# Side-chain replacements in an antibody against a phospholipase D-like protein

The starting design was an antibody Fv modelled against a phospholipase D-like domain-containing protein from Actinomycetes, sitting mainly on a charged, helical patch. Nothing here was measured: the structures and binding outcomes are all computed predictions.

Target: MRTKPRNGLAIGDLLAAVLLSELCAPSAELWLVSGWLTDIPVLNNQTGQYDALVGEQRRSHLLLTDVLATIADRGAELHVAIRQVDHNERFAQRIIDRVDRGKVSVYRGADLHEKFLVGDDWLMKGSMNFTWNGVQVNEEHIDLEVGRQNAAQQRLELRTRWIEVE

Starting design: VH: QVQLKESGPGLVAPSQSLSITCTVSGFSLSEYAVSWIRQPPGKGLEWLGVIWGSGYTLYNSAFLSRLSISKDNSKSQVFLKMNSLQTDDTAIYYCVRIRYDALDVWGAGTTVTVSS VL: DVLMTQTPLSLPVSLGDQASISCRSSQSLDLGGGYNTLEWYLQKPGQSPQLLIYKVSNRFSGVPDRFSGSGSGTDFTLKINRVEAEDLGLYYCFQETEKQDTFGGGTKLEIK

The two are predicted to dock like this:
Amino acid sequence: MRTKPRNGLAIGDLLAAVLLSELCAPSAELWLVSGWLTDIPVLNNQTGQYDALVGEQRRSHLLLTDVLATIADRGAELHVAIRQVDHNERFAQRIIDRVDRGKVSVYRGADLHEKFLVGDDWLMKGSMNFTWNGVQVNEEHIDLEVGRQNAAQQRLELRTRWIEVE
Amino acid sequence: QVQLKESGPGLVAPSQSLSITCTVSGFSLSEYAVSWIRQPPGKGLEWLGVIWGSGYTLYNSAFLSRLSISKDNSKSQVFLKMNSLQTDDTAIYYCVRIRYDALDVWGAGTTVTVSS
Amino acid sequence: DVLMTQTPLSLPVSLGDQASISCRSSQSLDLGGGYNTLEWYLQKPGQSPQLLIYKVSNRFSGVPDRFSGSGSGTDFTLKINRVEAEDLGLYYCFQETEKQDTFGGGTKLEIK
Repeated sequence: MRTKPRNGLAIGDLLAAVLLSELCAPSAELWLVSGWLTDIPVLNNQTGQYDALVGEQRRSHLLLTDVLATIADRGAELHVAIRQVDHNERFAQRIIDRVDRGKVSVYRGADLHEKFLVGDDWLMKGSMNFTWNGVQVNEEHIDLEVGRQNAAQQRLELRTRWIEVE
Repeated sequence: QVQLKESGPGLVAPSQSLSITCTVSGFSLSEYAVSWIRQPPGKGLEWLGVIWGSGYTLYNSAFLSRLSISKDNSKSQVFLKMNSLQTDDTAIYYCVRIRYDALDVWGAGTTVTVSS
Repeated sequence: DVLMTQTPLSLPVSLGDQASISCRSSQSLDLGGGYNTLEWYLQKPGQSPQLLIYKVSNRFSGVPDRFSGSGSGTDFTLKINRVEAEDLGLYYCFQETEKQDTFGGGTKLEIK
């Protein structure tokens, strides 16, 4: 599934749909990989429509770290791979503050260029950074691939790169 | 429970270097960032820099040439070093924990006087 | 660098008054979708600063509900509904978005 700016399926809507699906039925293993990562609002919660799903009433929007933390609390093993720059350290601190110990691992690379999110049976990748402009404003491109084989292949490559270092 | 305590030299001569040690307890330096902030007598707060859990540092650009922040996670210590002190570097120096995008726990501060 | 300007520099009040302190940034602090990171700190006489408000409007644990924060973009306000003696001191705003961190110049809340 591909996004197009003028057909009513924006990148932000697709990201929200994927994250909402994960809130309902978390993947066992979830990877977020980005060279530039901002804690953006990802779910509109102005009427409290997601309060029951996240377990408490929050602001009018749910931030990416709020959603990821809830997914991890519900059983997902969360992995975050980022380029080592000050901007990303702020995101790393936020996720560590919100996610239970042992449920999140953060990895840092000097030369990280990938941009994707992958779960058990889906993979989302594209040209955008996880920033407000990359998700909502810029004419960016994103692919959602649904399928256990492609997702598993990507997770195996990530585990080899970031976890199984020997 | 969570505490930060600064220990510094008190009195330092101009042109010399300042070294301050921040000893922390109740949290891990590998997980939480620590900022350094100073307050000259009768003046406002001035952010100096931060060291993140990873060891990555960011400095106030006005101090970049003479300021260094480092840490030893195993000793629960963060270090501030500032070279080429002048009398206007006289201040209370604070180390502060970052949690929840905020400066949530402050040390009591240590006064450094730069005078001949 | 992001410049943070606080007004007023001094705010004399009587106990029980409302107080309002303004903080303005030289650049928008909006990270997108109305999300801003701006904090307020109180430094009581002879003490280290303490956190009052984070993320514009969230009261830190133990902070009385007479304190409220508001604003977005470049303009932010701290309000104290009924000033008490324990509220006197120096108030600072602080930003930490995508730029290096900066404090406002401070506002002294003092008895008229």

Numbering runs sequentially along each chain, not by an antibody scheme. In heavy-chain CDR-H2, W52 hydrogen-bonded to target D86 and lay against E89, R90 and Q93. CDR-H1 reached target Q93, while CDR-H3 met R94 and D97. The light chain contributed less, including a salt bridge from its D101 to target R90. Each mutant was compared with the baseline, meaning the best design at that point.

## Heavy-chain L to G at position 58

L58, in CDR-H2, rested against target D86. The glycine mutant's predicted grip was no tighter or looser, so the baseline stayed.

Glycine only grazed D86, suggesting that the leucine contact was worth little. Elsewhere, heavy-chain D101 gained a salt bridge to target R98, and heavy-chain R99 lost its bridge to D97.

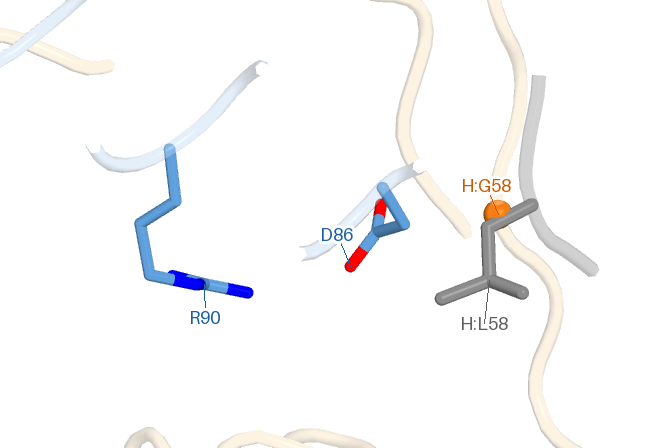
Heavy-chain L to G at position 58 near target D86 and R90, with the old side chain in gray, the new in orange and target residues in blue. Each close-up shows one of several predicted models, with close polar atoms joined by dashes; only those that persist from model to model count as bonds in the text.

## Light-chain G to S at position 33

G33, in CDR-L1, brushed target P41 and W132. With serine there, predicted binding was essentially unaffected, and glycine stayed.

Serine also came near target T38 and D39, but all these contacts were glancing, probably too light to matter.

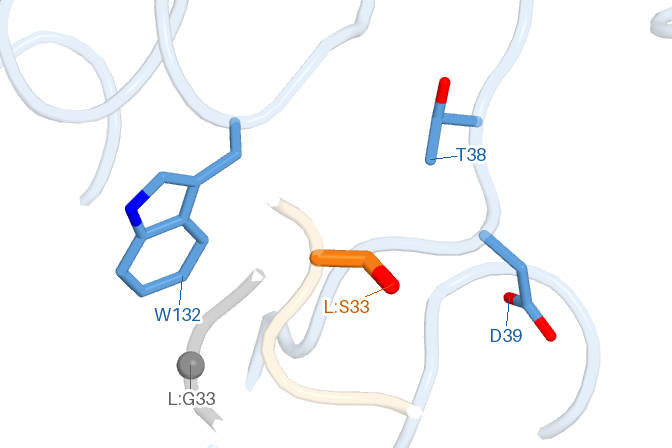
Light-chain G to S at position 33 near target T38, D39 and W132, with the old binder laid onto the new pose.

## Heavy-chain Y to W at position 56

Y56, in CDR-H2, lay across target V85, D86 and E89. With tryptophan, predicted binding fell sharply, and the mutant was dropped.

It could not be placed reliably on the target, leaving no contacts to interpret. The larger double ring may not have fitted.

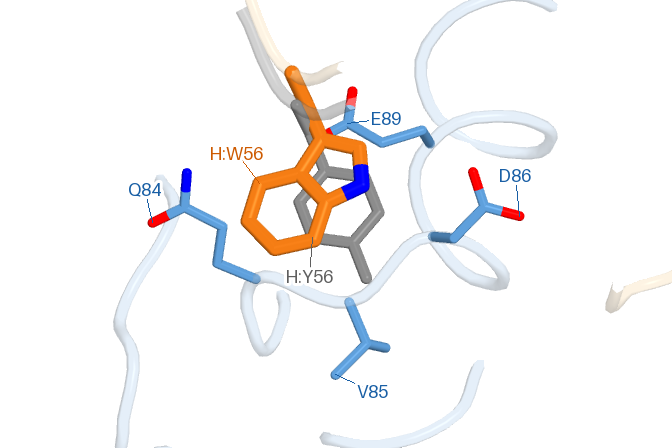
Heavy-chain Y to W at position 56, with target Q84, V85, D86 and E89.

## Heavy-chain Y to L at position 56

Leucine next replaced the same tyrosine over target V85, D86 and E89. This binder was predicted to grip about as well as the baseline, which was retained.

Leucine covered the same residues. Apparently a moderately sized hydrophobic group was enough, without the ring or hydroxyl.

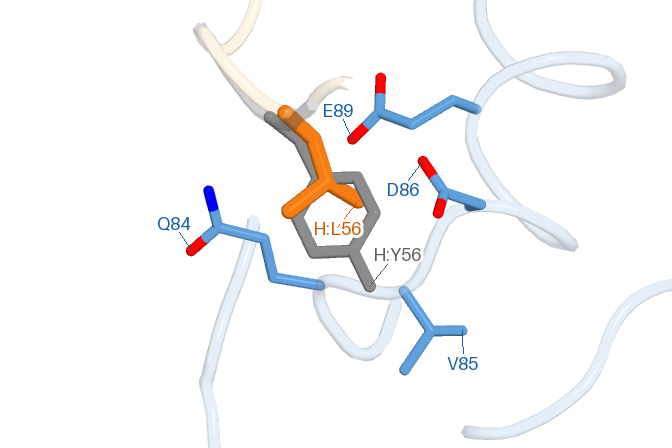
Heavy-chain Y to L at position 56, with target Q84, V85, D86 and E89.

## Heavy-chain Y to P at position 56

Here proline took over from Y56 and its contacts with target V85, D86 and E89. The replacement was expected to leave the binder far less able to bind, and was discarded.

No trustworthy bound arrangement emerged. Proline has little reach and constrains the backbone, so it may have distorted the loop.

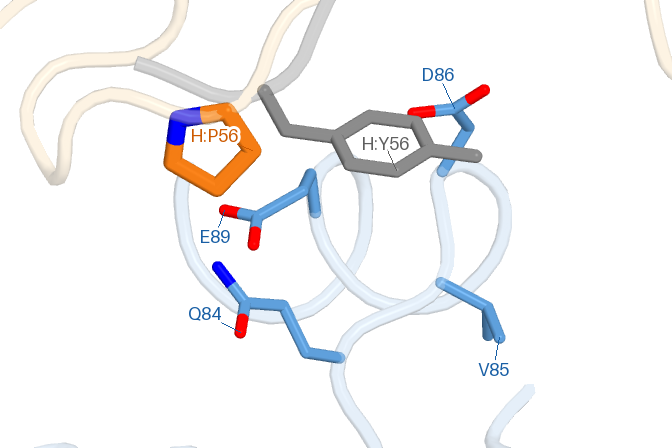
Heavy-chain Y to P at position 56, with target Q84, V85, D86 and E89.

## Heavy-chain L to H at position 58

Histidine replaced the leucine resting against target D86. The mutant's predicted grip was tighter, and it became the baseline.

H58 still lay against D86, while heavy-chain R99 lost its salt bridge to target D97. A polar ring may suit a neighboring carboxylate better than leucine or glycine does, but no new bond appeared to explain the gain.

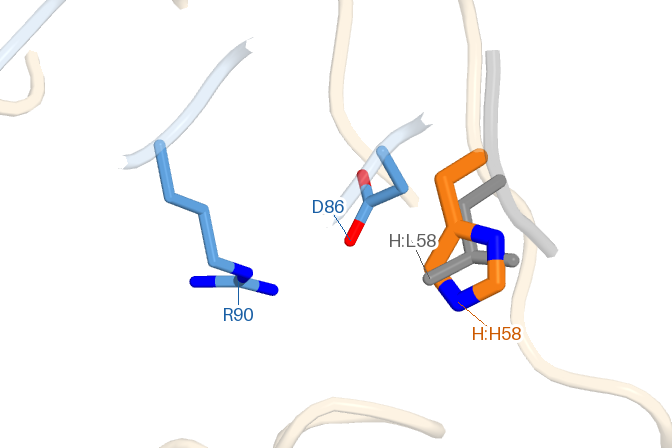
Heavy-chain L to H at position 58, with target D86 and R90.

## Heavy-chain Y to K at position 56

In this baseline, Y56 covered target Q84 as well as V85, D86 and E89. With lysine, predicted binding was much worse, so tyrosine remained.

The model found no dependable placement, despite the acidic neighbors. Taken together, the replacements here suggested a need for a well-fitting hydrophobic surface, which a flexible, charged side chain supplies poorly.

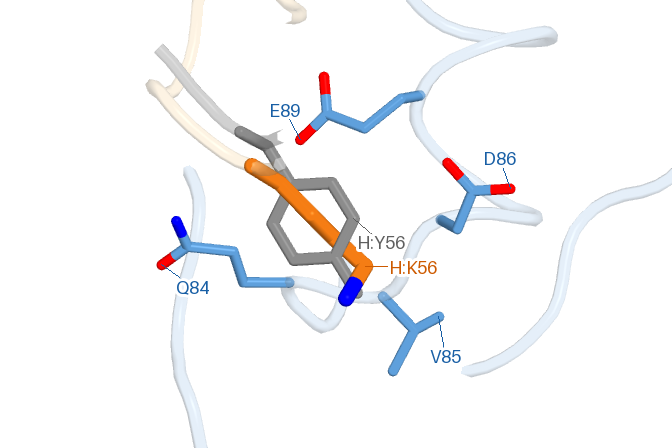
Heavy-chain Y to K at position 56, with target Q84, V85, D86 and E89.

## Heavy-chain D to G at position 101

This CDR-H3 aspartate leaned on target R94 and formed salt bridges with R94 and R98. With glycine, the direction of predicted binding was downward, and the aspartate was kept.

Glycine merely skimmed target D97, and heavy-chain A33 lost its backbone hydrogen bond to Q93. A new bridge from heavy-chain E31 to target R101 apparently could not make up for removing the arginines' acidic partner.

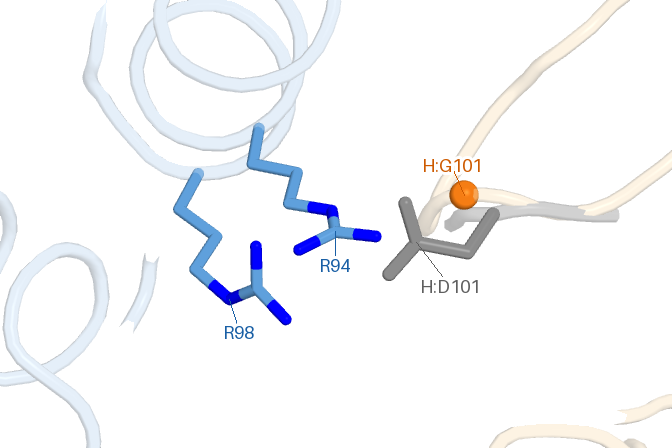
Heavy-chain D to G at position 101, with target R94 and R98.

## Heavy-chain R to D at position 99

R99, in CDR-H3, lay against target D97, though no longer salt-bridged to it. With aspartate, the binder was predicted to grip less well, and the baseline stood.

D99 put a negative charge beside D97, and repulsion probably unsettled the interface. Backbone hydrogen bonds from heavy-chain E31 to Q93 and Y100 to D97 disappeared, and light-chain K55 neared the like-charged target R94. A new backbone bond from heavy-chain I98 to Q93 and a bridge from light-chain E96 to R90 did not compensate.

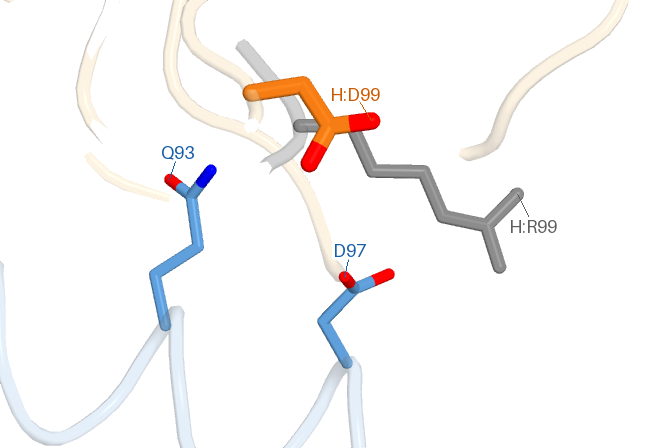
Heavy-chain R to D at position 99, with target Q93 and D97.

## Heavy-chain Y to T at position 100

Y100, in CDR-H3, pressed against target D97 and made a backbone hydrogen bond to it. Threonine was expected to leave the binder less able to bind, and was not adopted.

The backbone bond survived but the packing did not, suggesting that the ring's surface mattered. Heavy-chain E31 also lost its backbone bond to target Q93 while gaining a bridge to R101.

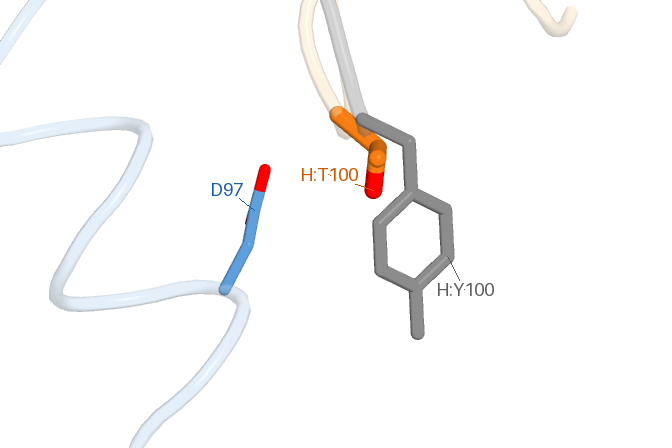
Heavy-chain Y to T at position 100, with target D97.

## Heavy-chain Y to K at position 32

Y32, in CDR-H1, made only faint contact with target Q93 and D97. The lysine mutant's modelled grip was tighter, making it the new baseline, with H58 carried along.

K32 formed a salt bridge with D97, which had lost its bridge to heavy-chain R99. That pairing probably outweighed the loss of the backbone hydrogen bond between heavy-chain A33 and target Q93.

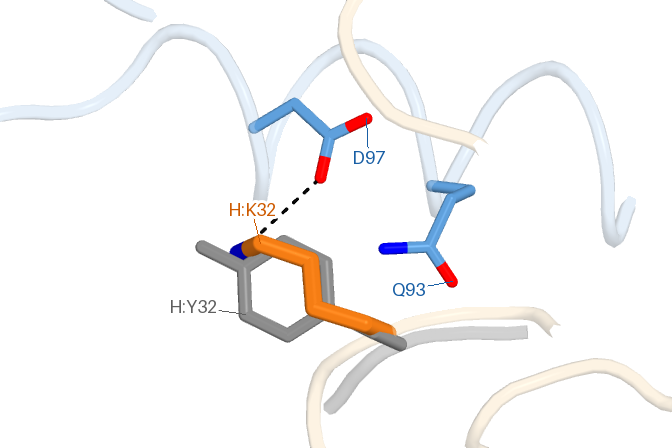
Heavy-chain Y to K at position 32, with target Q93 and D97.

## Heavy-chain G to S at position 53

G53, in CDR-H2, scarcely reached target Q93. With serine, predicted binding was better, and S53 joined H58 and K32 in the baseline.

Serine made both backbone and side-chain hydrogen bonds with Q93, whose amide can donate and accept them. Heavy-chain K32 also settled against target D97, and Y100 against R98. The small hydroxyl likely helped seat the surrounding loops.

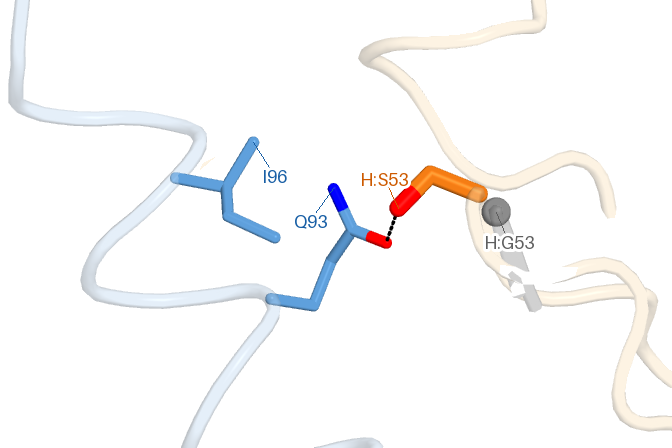
Heavy-chain G to S at position 53, with target Q93 and I96.

## Light-chain S to G at position 57

S57, in CDR-L2, had no consistent contact with the target. With glycine, predicted binding moved neither up nor down, and serine stayed.

Glycine made no lasting contact either, so there was presumably little to lose.

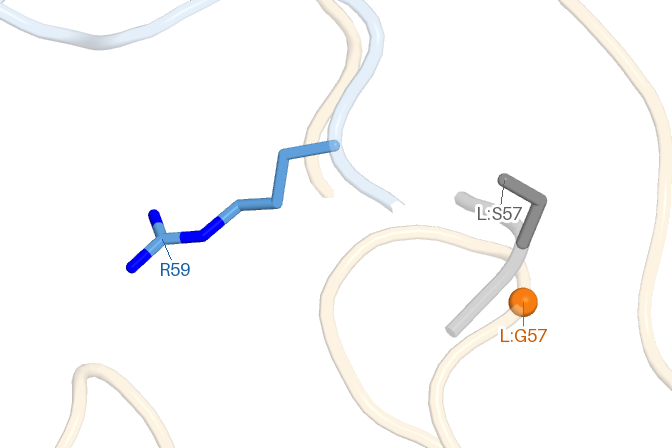
Light-chain S to G at position 57, with target R59.

## Heavy-chain E to D at position 31

E31, in CDR-H1, made a backbone hydrogen bond to target Q93 and, in this baseline, a salt bridge to R101. With aspartate, the predicted grip was about the same, and glutamate was retained.

The shorter acid kept the backbone bond but lost the bridge, which was therefore probably of little value.

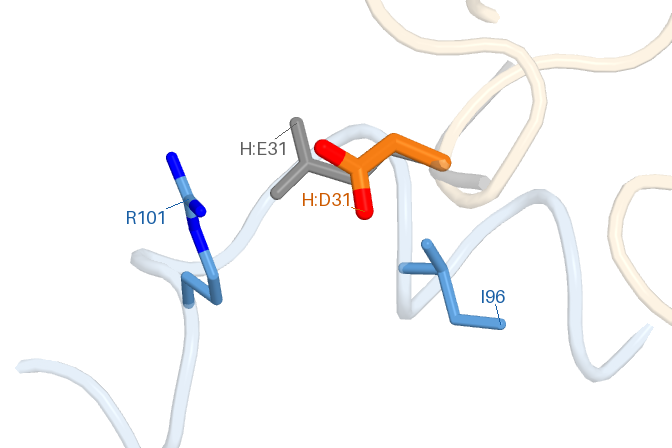
Heavy-chain E to D at position 31, with target I96 and R101.

## Heavy-chain S to H at position 54

S54, in CDR-H2, hydrogen-bonded to target E89 and sat against R108. Histidine was expected to make the binder less able to bind, so it was set aside.

H54 stayed against R108 and hydrogen-bonded to it instead of E89. Heavy-chain E31 also lost its bridge to target R101. Since that bridge had seemed dispensable, the missing E89 bond or the added bulk was the likelier cause.

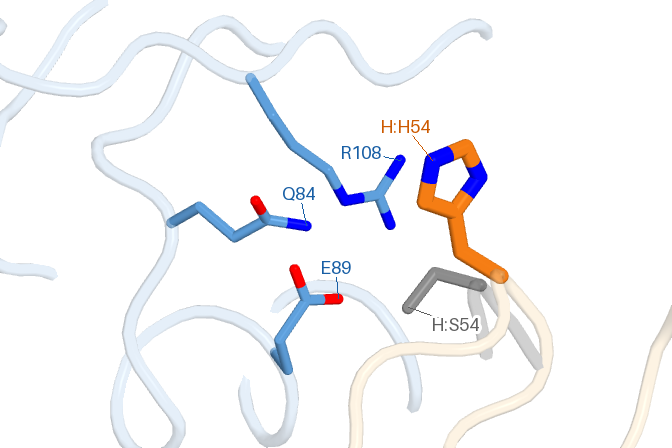
Heavy-chain S to H at position 54, with target Q84, E89 and R108.

## Light-chain S to E at position 57

Glutamate replaced the CDR-L2 serine, which had no steady partner on the target. The mutant's predicted grip was neither tighter nor looser, leaving the baseline in place.

Despite its length and charge, glutamate found no persistent contact and probably faced solvent.

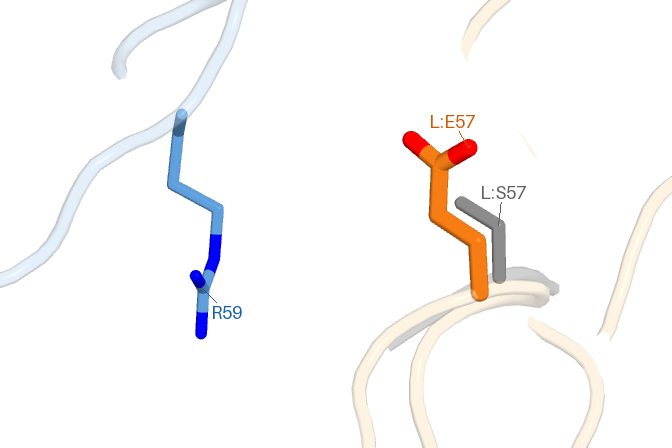
Light-chain S to E at position 57, with target R59.

## Light-chain S to D at position 57

Aspartate went in for the same unpartnered serine. Predicted binding was again essentially unaffected, and the replacement was not carried forward.

D57 did form a salt bridge with target R59. An exposed ion pair at the rim may barely repay the cost of shedding water, consistent with the indifference to glycine and glutamate here.

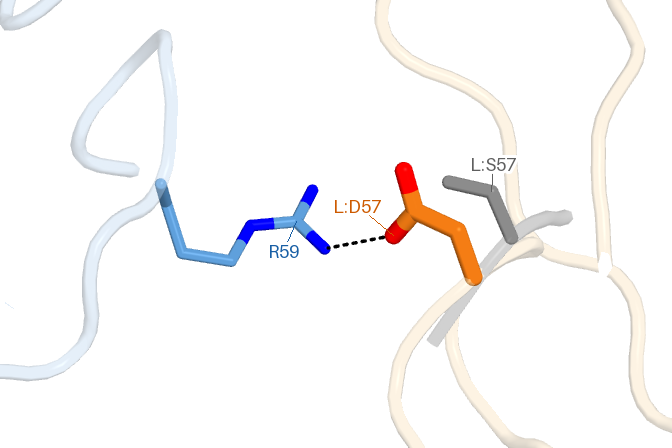
Light-chain S to D at position 57, with target R59.

## The final design

The best design carried three heavy-chain replacements: L to H at position 58, Y to K at position 32 and G to S at position 53. It was predicted to bind far better than the start, with a confidently modelled interface.

Final design: VH: QVQLKESGPGLVAPSQSLSITCTVSGFSLSEKAVSWIRQPPGKGLEWLGVIWSSGYTHYNSAFLSRLSISKDNSKSQVFLKMNSLQTDDTAIYYCVRIRYDALDVWGAGTTVTVSS VL: DVLMTQTPLSLPVSLGDQASISCRSSQSLDLGGGYNTLEWYLQKPGQSPQLLIYKVSNRFSGVPDRFSGSGSGTDFTLKINRVEAEDLGLYYCFQETEKQDTFGGGTKLEIK

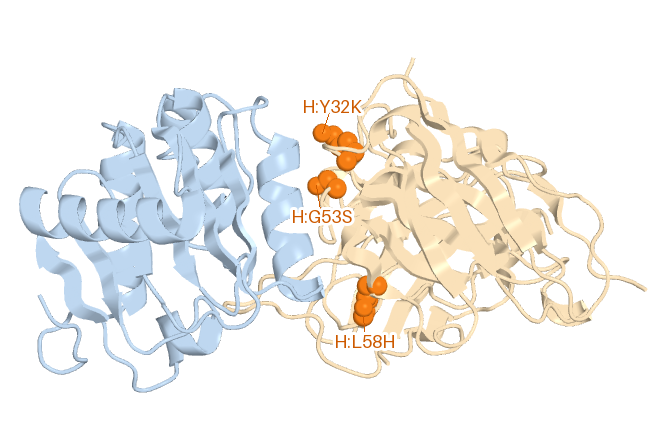
The whole final complex, with the target in pale blue, the binder in pale orange and the side chains that differ from the start as orange spheres.

## What this target wants from a binder

The predictions favored an interface carried by the heavy chain and matched to the target's local charges. Around target D97, that meant lysine at heavy-chain 32, arginine rather than an acid at 99, and tyrosine's broad ring at 100. Target R94 suited an acid at heavy-chain 101.

In CDR-H2, the predictions favored small hydrogen-bonding side chains at 53 and 54, where serines met target Q93 and E89. Position 56 accepted tyrosine or leucine over V85, and histidine did best at 58 beside D86. Heavy-chain W52 and light-chain D101 kept their contacts in the final design, but neither was tested by replacement.

The main things to avoid were tryptophan, proline or lysine at heavy-chain 56, histidine at 54, a negative charge at 99, and trimming the side chains at 100 or 101. The replacements at light-chain 33 and 57 and heavy-chain 31 made little predicted difference, even when a peripheral salt bridge came or went.